User: The target is methylglyoxal synthase from Thalassospira: MVLSVGVVAHDRRKREMADWLEKHKDVFANMRIFATGNTGRVLQERFTELDVHPLKSGPFGGDQQLGSMIAHGELQAMFFFTDPMTPQPHDVDVRALIRLANMYEVPIACNQSTADLLISNPKFEEICEQYRDHSPEQVFADYSNRKV
The starting binder is an 81-residue miniprotein: HEPDEEEEDLSLEERVREVAEQFMELLARAEEENPDPEEVFRIFIMYLELIRKVDDGKISEREFMEEVRELMDELRELLNQ

Folding the sequences together gives this model.
């Protein structure tokens, strides 16, 4: 019933992410928002009426923590504002996160224009609910059938 | 070998970070060679489970490193076979 969404912004995109959430505060008012580390704390302090849950920043980095949430069916959409100017430090983590979103049918937006398209769609919540419990079991079966 | 607790904490965190980075690098290699897609993906899911367990406090960071090294051994076996 309540959507849980992940929000991630690389350092140079953090203000843009916060401004974007402010612009769309009514959309997010009924959602649980999971955000990485210091971004999560900042968003929680800025948006006292939103349900923001900061993820721990530990040694793993937020991408892997969000990946774990996807694998446990705990995220229904993901907004990942990547920095195109500095892509190399986390390319492996970004690729893995996108792969997980694809395997579990989690809508993912990696820039503001795509994020706007997702949340402006009147069917956004309906589609997220449609795939909420998507299991990758069928994907495993397809791989096993192709092993020869 | 005198300053134990703060150096140990920094060293432990750095070692955990190194192990996690090594796992992701090895996983990326296994996904490129992709000798057994279902097993490679299963190992990745097991890794994500270990992250959940550390975050929930169900295992220590030292236990995390030990378990992840076992997962890396499984990936290495797939890459060598």
């Amino acid at each position: 019933m309540v959507l849980s969404v992940g929000v991630v912004a690389h350092d140079r995109r953090k203000r843009e992410m916060a401004d974007w959430l402010e612009k769309h505060k009514d959309v997010f008012a009924n959602m649980r928002i999971f955000a990485t580390g210091n971004t999560g704390r900042v968003l929680q302090e800025r948006f006292t009426e939103l349900d923001v849950h900061p993820l721990k920043s530990g040694p793993f980095g937020g991408d892997q923590q969000l990946g774990s949430m996807i694998a446990h069916g705990e995220l229904q959409a993901m907004f990942f504002f990547t920095d195109p100017m500095t892509p190399q430090p986390h390319d492996v983590d970004v690729r893995a996160l996108i792969r997980l979103a694809n395997m579990y049918e989690v809508p993912i937006a990696c820039n503001q224009s795509t994020a706007d398209l997702l949340i402006s769609n009147p069917k956004f919540e309906e589609i997220c609910e449609q795939y909420r419990d998507h299991s990758p079991e069928q994907v495993f079966a397809d791989y096993s059938n192709r092993k020869v | 070998h005198e300053p134990d607790e703060e150096e140990e904490d920094l060293s432990l965190e750095e070692r955990v970070r190194e192990v996690a980075e090594q796992f992701m690098e090895l996983l990326a290699r296994a996904e490129e060679e992709n000798p057994d897609p279902e097993e490679v993906f299963r190992i990745f899911i097991m890794y994500l489970e270990l992250i959940r367990k550390v975050d929930d406090g169900k295992i220590s960071e030292r236990e995390f490193m030990e378990e992840v090294r076992e997962l890396m051994d499984e990936l290495r076996e797939l890459l060598n076979q």
Where do they meet?

Model: The binder's first two helices cover a mostly helical target surface that includes Gln64, Ser68, His72, Val92 and Leu100, plus a loop carrying Pro59 and Phe60. All structures and binding effects here are computed predictions, and none is measured.

User: What happens when the binder takes Tyr47Asp, Arg52Glu and Phe64Trp?

Model: Tyr47 hydrogen-bonds to target Gln64, Arg52 meets target His72 and Glu74, and Phe64 lies against target Phe60. Predicted affinity hardly moves. Asp47 only grazes Gln64, Trp64 keeps Phe60, and Glu52 hydrogen-bonds to His72 but approaches the like-charged Glu74. Gains and losses may cancel.

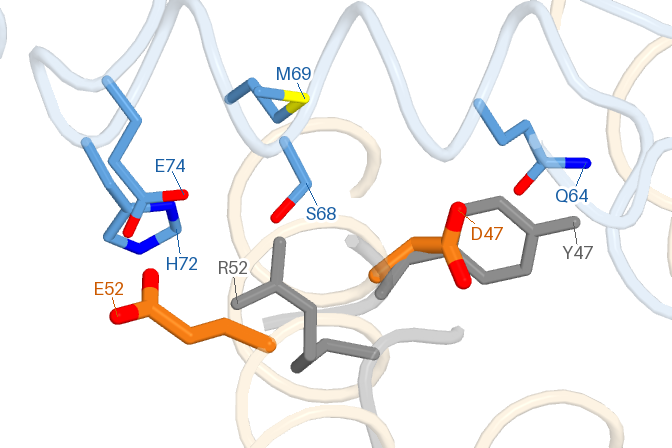
Arg52Glu and Tyr47Asp near target Gln64, His72 and Glu74, with old side chains gray, new ones orange and target residues blue. Here and below, any dashes link polar atoms that lie close in one sampled model; the text goes by what most predictions agree on, which may be fewer bonds.

User: Binder Arg42 has no steady partner. What about Arg42Met?

Model: The mutant is about level by the score. Met42 reaches target Phe140 and Tyr143, but binder Phe41 loses Phe140 and two polar links disappear, perhaps offsetting the gain.

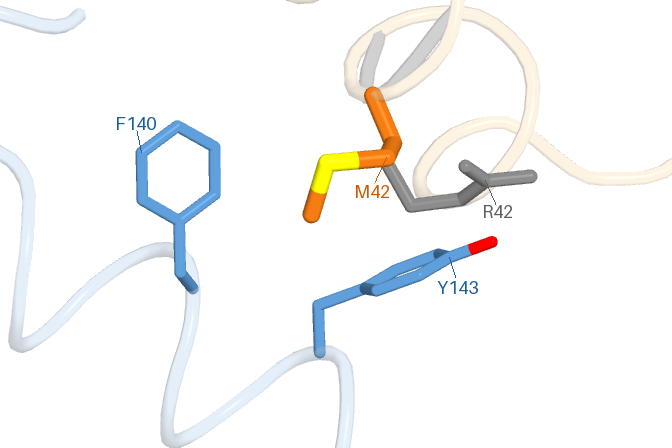
Arg42Met beside target Phe140 and Tyr143, with the old binder laid onto the new pose.

User: And Pro37Trp, Glu61Ile and Phe64Trp?

Model: Pro37 has no lasting contact, Glu61 brushes target Pro59, and Phe64 touches target Phe60. The modelled interaction is essentially unchanged. Trp37 settles on target Met103 and Tyr143, Ile61 on Pro59 and Trp64 on Phe60, so added packing doesn't guarantee a gain.

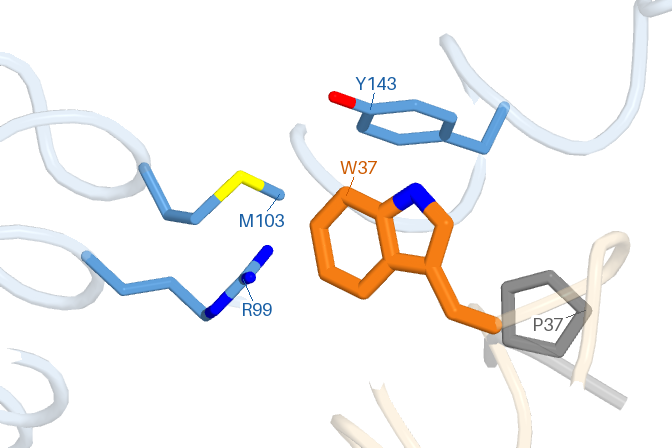
Pro37Trp near target Met103 and Tyr143.

User: How about Ala28Leu, Phe41Met and Leu48Arg?

Model: Ala28 touches target Val92; Phe41 covers target Leu100, Met103 and Phe140; Leu48 nestles against target Gly67, Ser68 and Leu100. This mutant is far inferior by the score, and no reliable bound arrangement emerges. Burying arginine's charge could be costly, but the three swaps can't be separated.

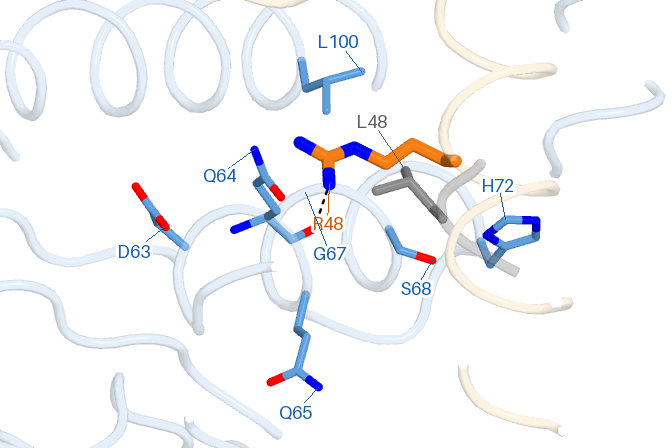
Leu48Arg with target Gly67, Ser68 and Leu100.

User: Arg52 rests on target His72 and forms a salt bridge with target Glu74. What does Arg52Leu do?

Model: Predicted affinity decreases. Leu52 keeps His72 but can't pair with Glu74. This spot may prefer a polar side chain, though the bridge itself seems dispensable, since the mutant containing Glu52 holds level.

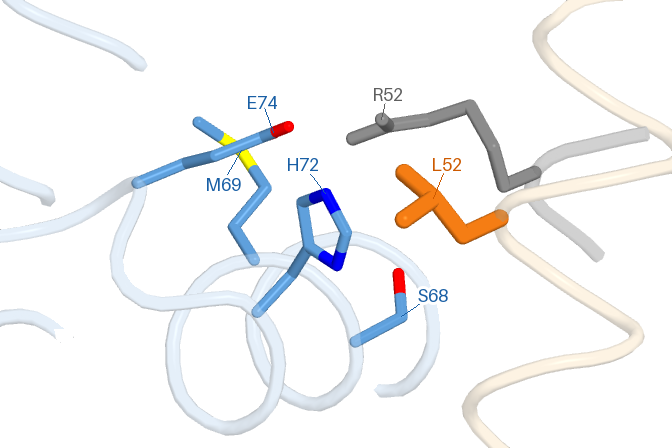
Arg52Leu beside target His72 and Glu74.

User: What about Glu38Trp, Ile45Phe and Leu48Trp?

Model: Glu38 contacts target Phe140 and Ser144, Ile45 skims target Ala71, Leu100 and Tyr104, and Leu48 has the seat just described. The modelled interface deteriorates. Trp38 finds target Tyr143 and Phe45 finds Phe140, while Trp48 loses the backbone hydrogen bond to target Ser68. Together, the rings may be too bulky.

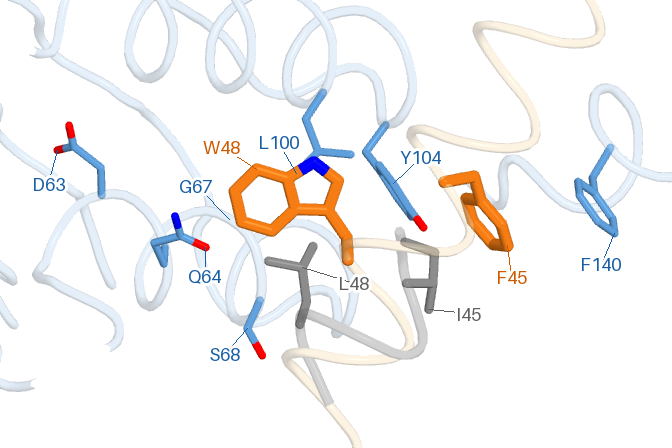
Leu48Trp and Ile45Phe among target Gly67, Ser68, Leu100 and Phe140.

User: Asp55 hydrogen-bonds to target Gln65. How does Asp55Lys fare?

Model: Predicted affinity stays about the same. Lys55 keeps the bond, plausibly because glutamine's neutral amide can both donate and accept one.

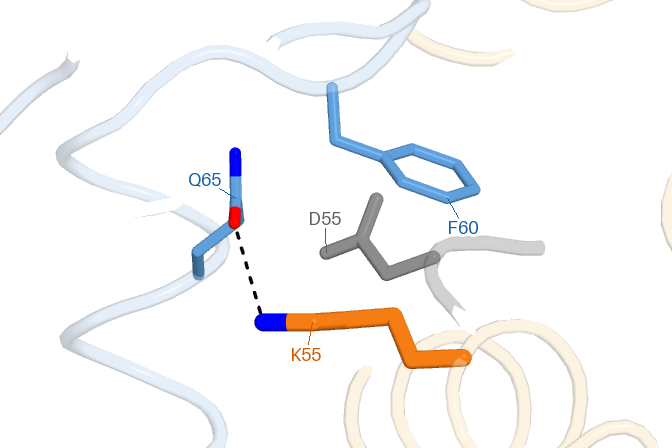
Asp55Lys beside target Gln65.

User: Glu61 only brushes target Pro59. What about Glu61Tyr?

Model: The modelled interaction gets stronger, and this mutant becomes the parent sequence. Tyr61 lies against Pro59, and binder Glu38 gains target Tyr143. Aromatic rings stack well on proline, which may explain a gain that the mutant containing Ile61 lacks.

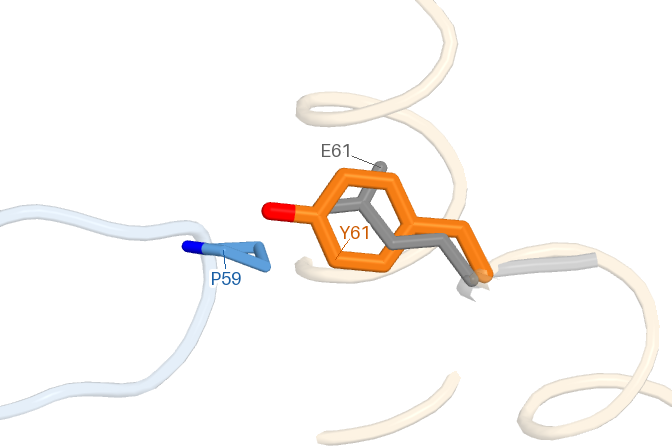
Glu61Tyr beside target Pro59, with the old binder laid onto the new pose.

User: Ile51 touches target Phe60 and Gln64. What does Ile51Val do?

Model: The score shows no real difference. Val51 gives up Gln64 but holds Phe60, which binder Ala20 and Asp55 now also touch. A slightly smaller hydrophobic group apparently suffices.

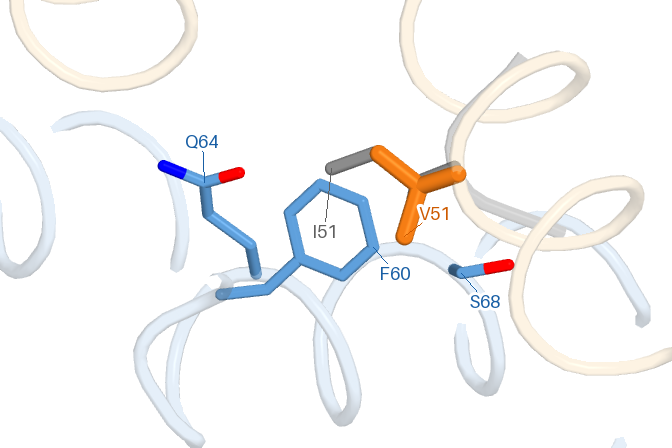
Ile51Val near target Phe60 and Gln64.

User: And Asp55Glu, at the hydrogen bond to target Gln65?

Model: Predicted affinity increases, so the swap joins the parent sequence. Glu55 keeps that bond, while binder Ile51 loses target Gln64. The extra carbon might ease the bond's geometry, but the contacts don't explain the gain.

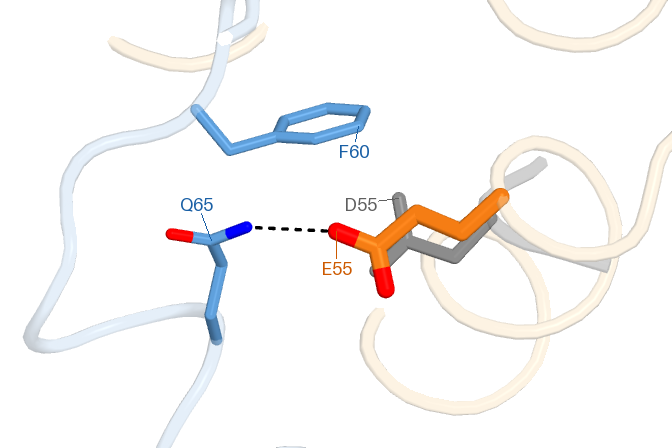
Asp55Glu near target Gln65 and Phe60.

User: What about Glu38Met, Arg42Ile and Ile51Gly?

Model: Glu38 meets target Tyr143 and Ser144, Arg42 has no regular partner, and Ile51 leans on target Phe60. The modelled interaction gets weaker. Met38 and Ile42 both reach target Phe140, but Gly51 hardly touches Phe60, and binder Leu48 loses its backbone bond to target Ser68. Glycine removes packing and can loosen a helix, making it a plausible, unisolated cause.

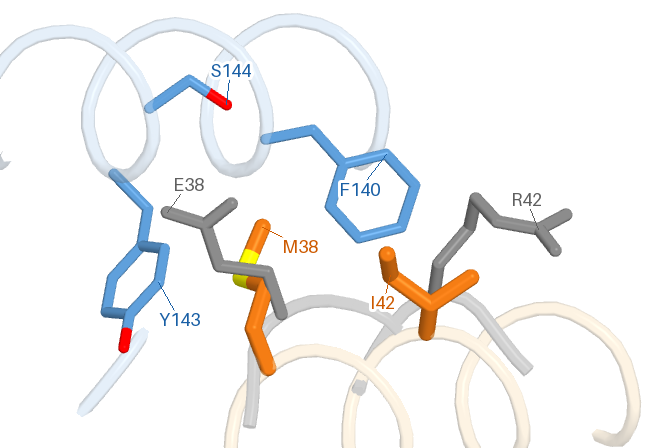
Glu38Met and Arg42Ile near target Phe140, Tyr143 and Ser144.

User: How do Arg17Gln, Ala28Val and Glu31Asp fare?

Model: Arg17 rests on target Pro59, Ala28 on target Val92, and Glu31 pairs with target Arg99. Predicted affinity decreases sharply. Gln17 nearly leaves Pro59, yet Val28 and Asp31 keep their partners, so the contacts hardly account for such a drop. Valine and aspartate both suit helices less well than the residues they replace, which may contribute.

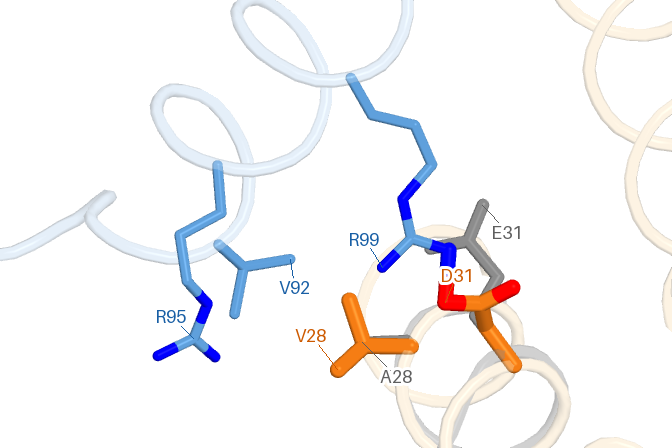
Ala28Val and Glu31Asp near target Val92 and Arg99.

User: And Ala20Thr, Glu31Tyr and Arg42Ala?

Model: Ala20 touches target Phe60, Glu31 forms its salt bridge with target Arg99, and Arg42 still lacks a steady partner. The modelled interface improves, and all three enter the parent sequence. Thr20 keeps Phe60, Tyr31 lies against Arg99, and Ala42 and binder Met46 meet target Tyr143. A ring can stack on arginine, and trimming position 42 may let Tyr143 approach, but no single swap can be credited.

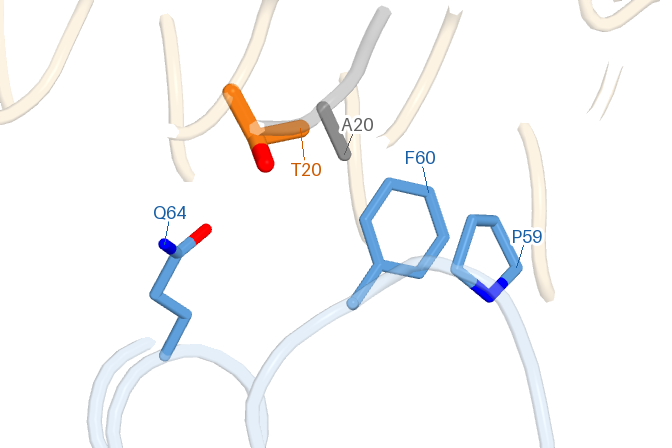
Ala20Thr near target Pro59, Phe60 and Gln64.

User: What happens with Ala28Gly, Ile51Val and Arg52Tyr?

Model: Ala28 contacts target Val92, Ile51 target Phe60, and Arg52 target His72 and Glu74. By the score, the mutant is greatly inferior to the parent sequence. Gly28 loses Val92, Val51 keeps Phe60, and Tyr52 replaces the salt bridge to Glu74 with a hydrogen bond. Since Ile51Val alone is neutral in an earlier parent, the other two swaps are likelier causes.

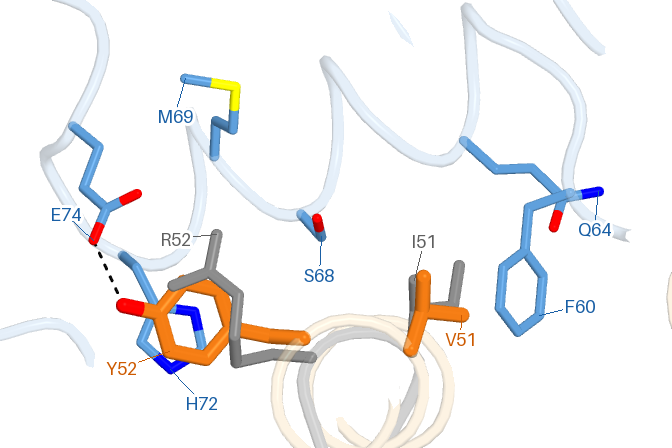
Arg52Tyr and Ile51Val near target Phe60, His72 and Glu74.

User: Leu48 sits against target Gly67, Ser68 and Leu100. What about Leu48Tyr?

Model: The modelled interaction gets weaker. Tyr48 adds target Gln64 and Ala71, but its backbone bond to Ser68 is gone, and binder Phe41 loses Leu100. The seat seems sized for leucine, consistent with the mutants containing Arg48 and Trp48.

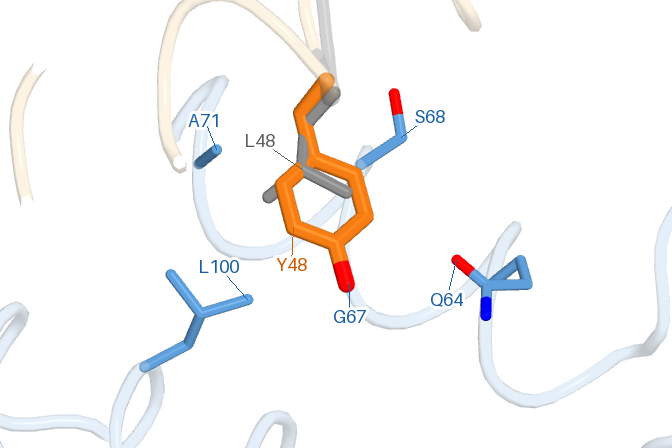
Leu48Tyr among target Gln64, Gly67, Ser68, Ala71 and Leu100.

User: How about Ala28Trp, Phe41Tyr and Ile43Leu?

Model: Ala28 meets target Val92, Phe41 covers target Leu100, Met103, Pro136 and Val139, and Ile43 grazes target Tyr143. The modelled interface deteriorates badly. Trp28 spreads onto target Arg95 and Arg99, Tyr41 retains only Met103, and Leu43 has no stable contact. Tryptophan may wedge the surfaces apart, or tyrosine's hydroxyl may fit the nonpolar patch poorly.

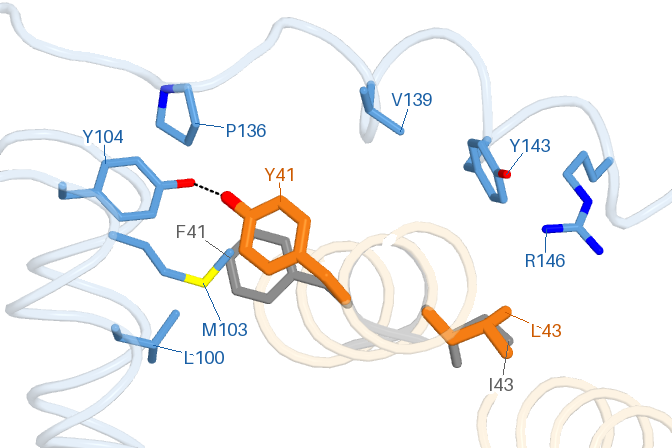
Phe41Tyr and Ile43Leu near target Leu100, Met103, Pro136, Val139 and Tyr143.

User: Which design is best overall?

Model: The one carrying Ala20Thr, Glu31Tyr, Arg42Ala, Asp55Glu and Glu61Tyr. It is far superior to the start by the score, with a confidently predicted interface: HEPDEEEEDLSLEERVREVTEQFMELLARAYEENPDPEEVFAIFIMYLELIRKVEDGKISYREFMEEVRELMDELRELLNQ

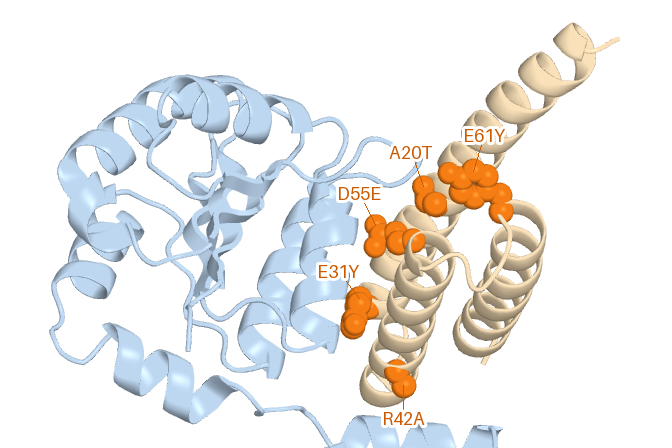
The whole final complex, with the target pale blue, the binder pale orange and side chains that differ from the start as orange spheres.

User: What does this target want from a binder?

Model: The predictions favor a hydrophobic center, with binder Leu48 against target Gly67 and Ser68, and binder Phe41 and Phe44 over target Leu100. The target's Pro59–Phe60 loop suits tyrosine at binder position 61, isoleucine or valine at 51, and an aromatic ring at 64.

Along the polar edge, they favor binder Arg52 facing target His72 and Glu74, and binder Glu55 facing target Gln65. The binder's Thr20, Tyr31 and Ala42 are supported only as a set.

They disfavor larger residues at binder position 48, leucine at 52 and possibly glycine at 51. Binder Ala28 and Phe41 look worth keeping: every mutant altering either is far inferior by the score, though always with other swaps present.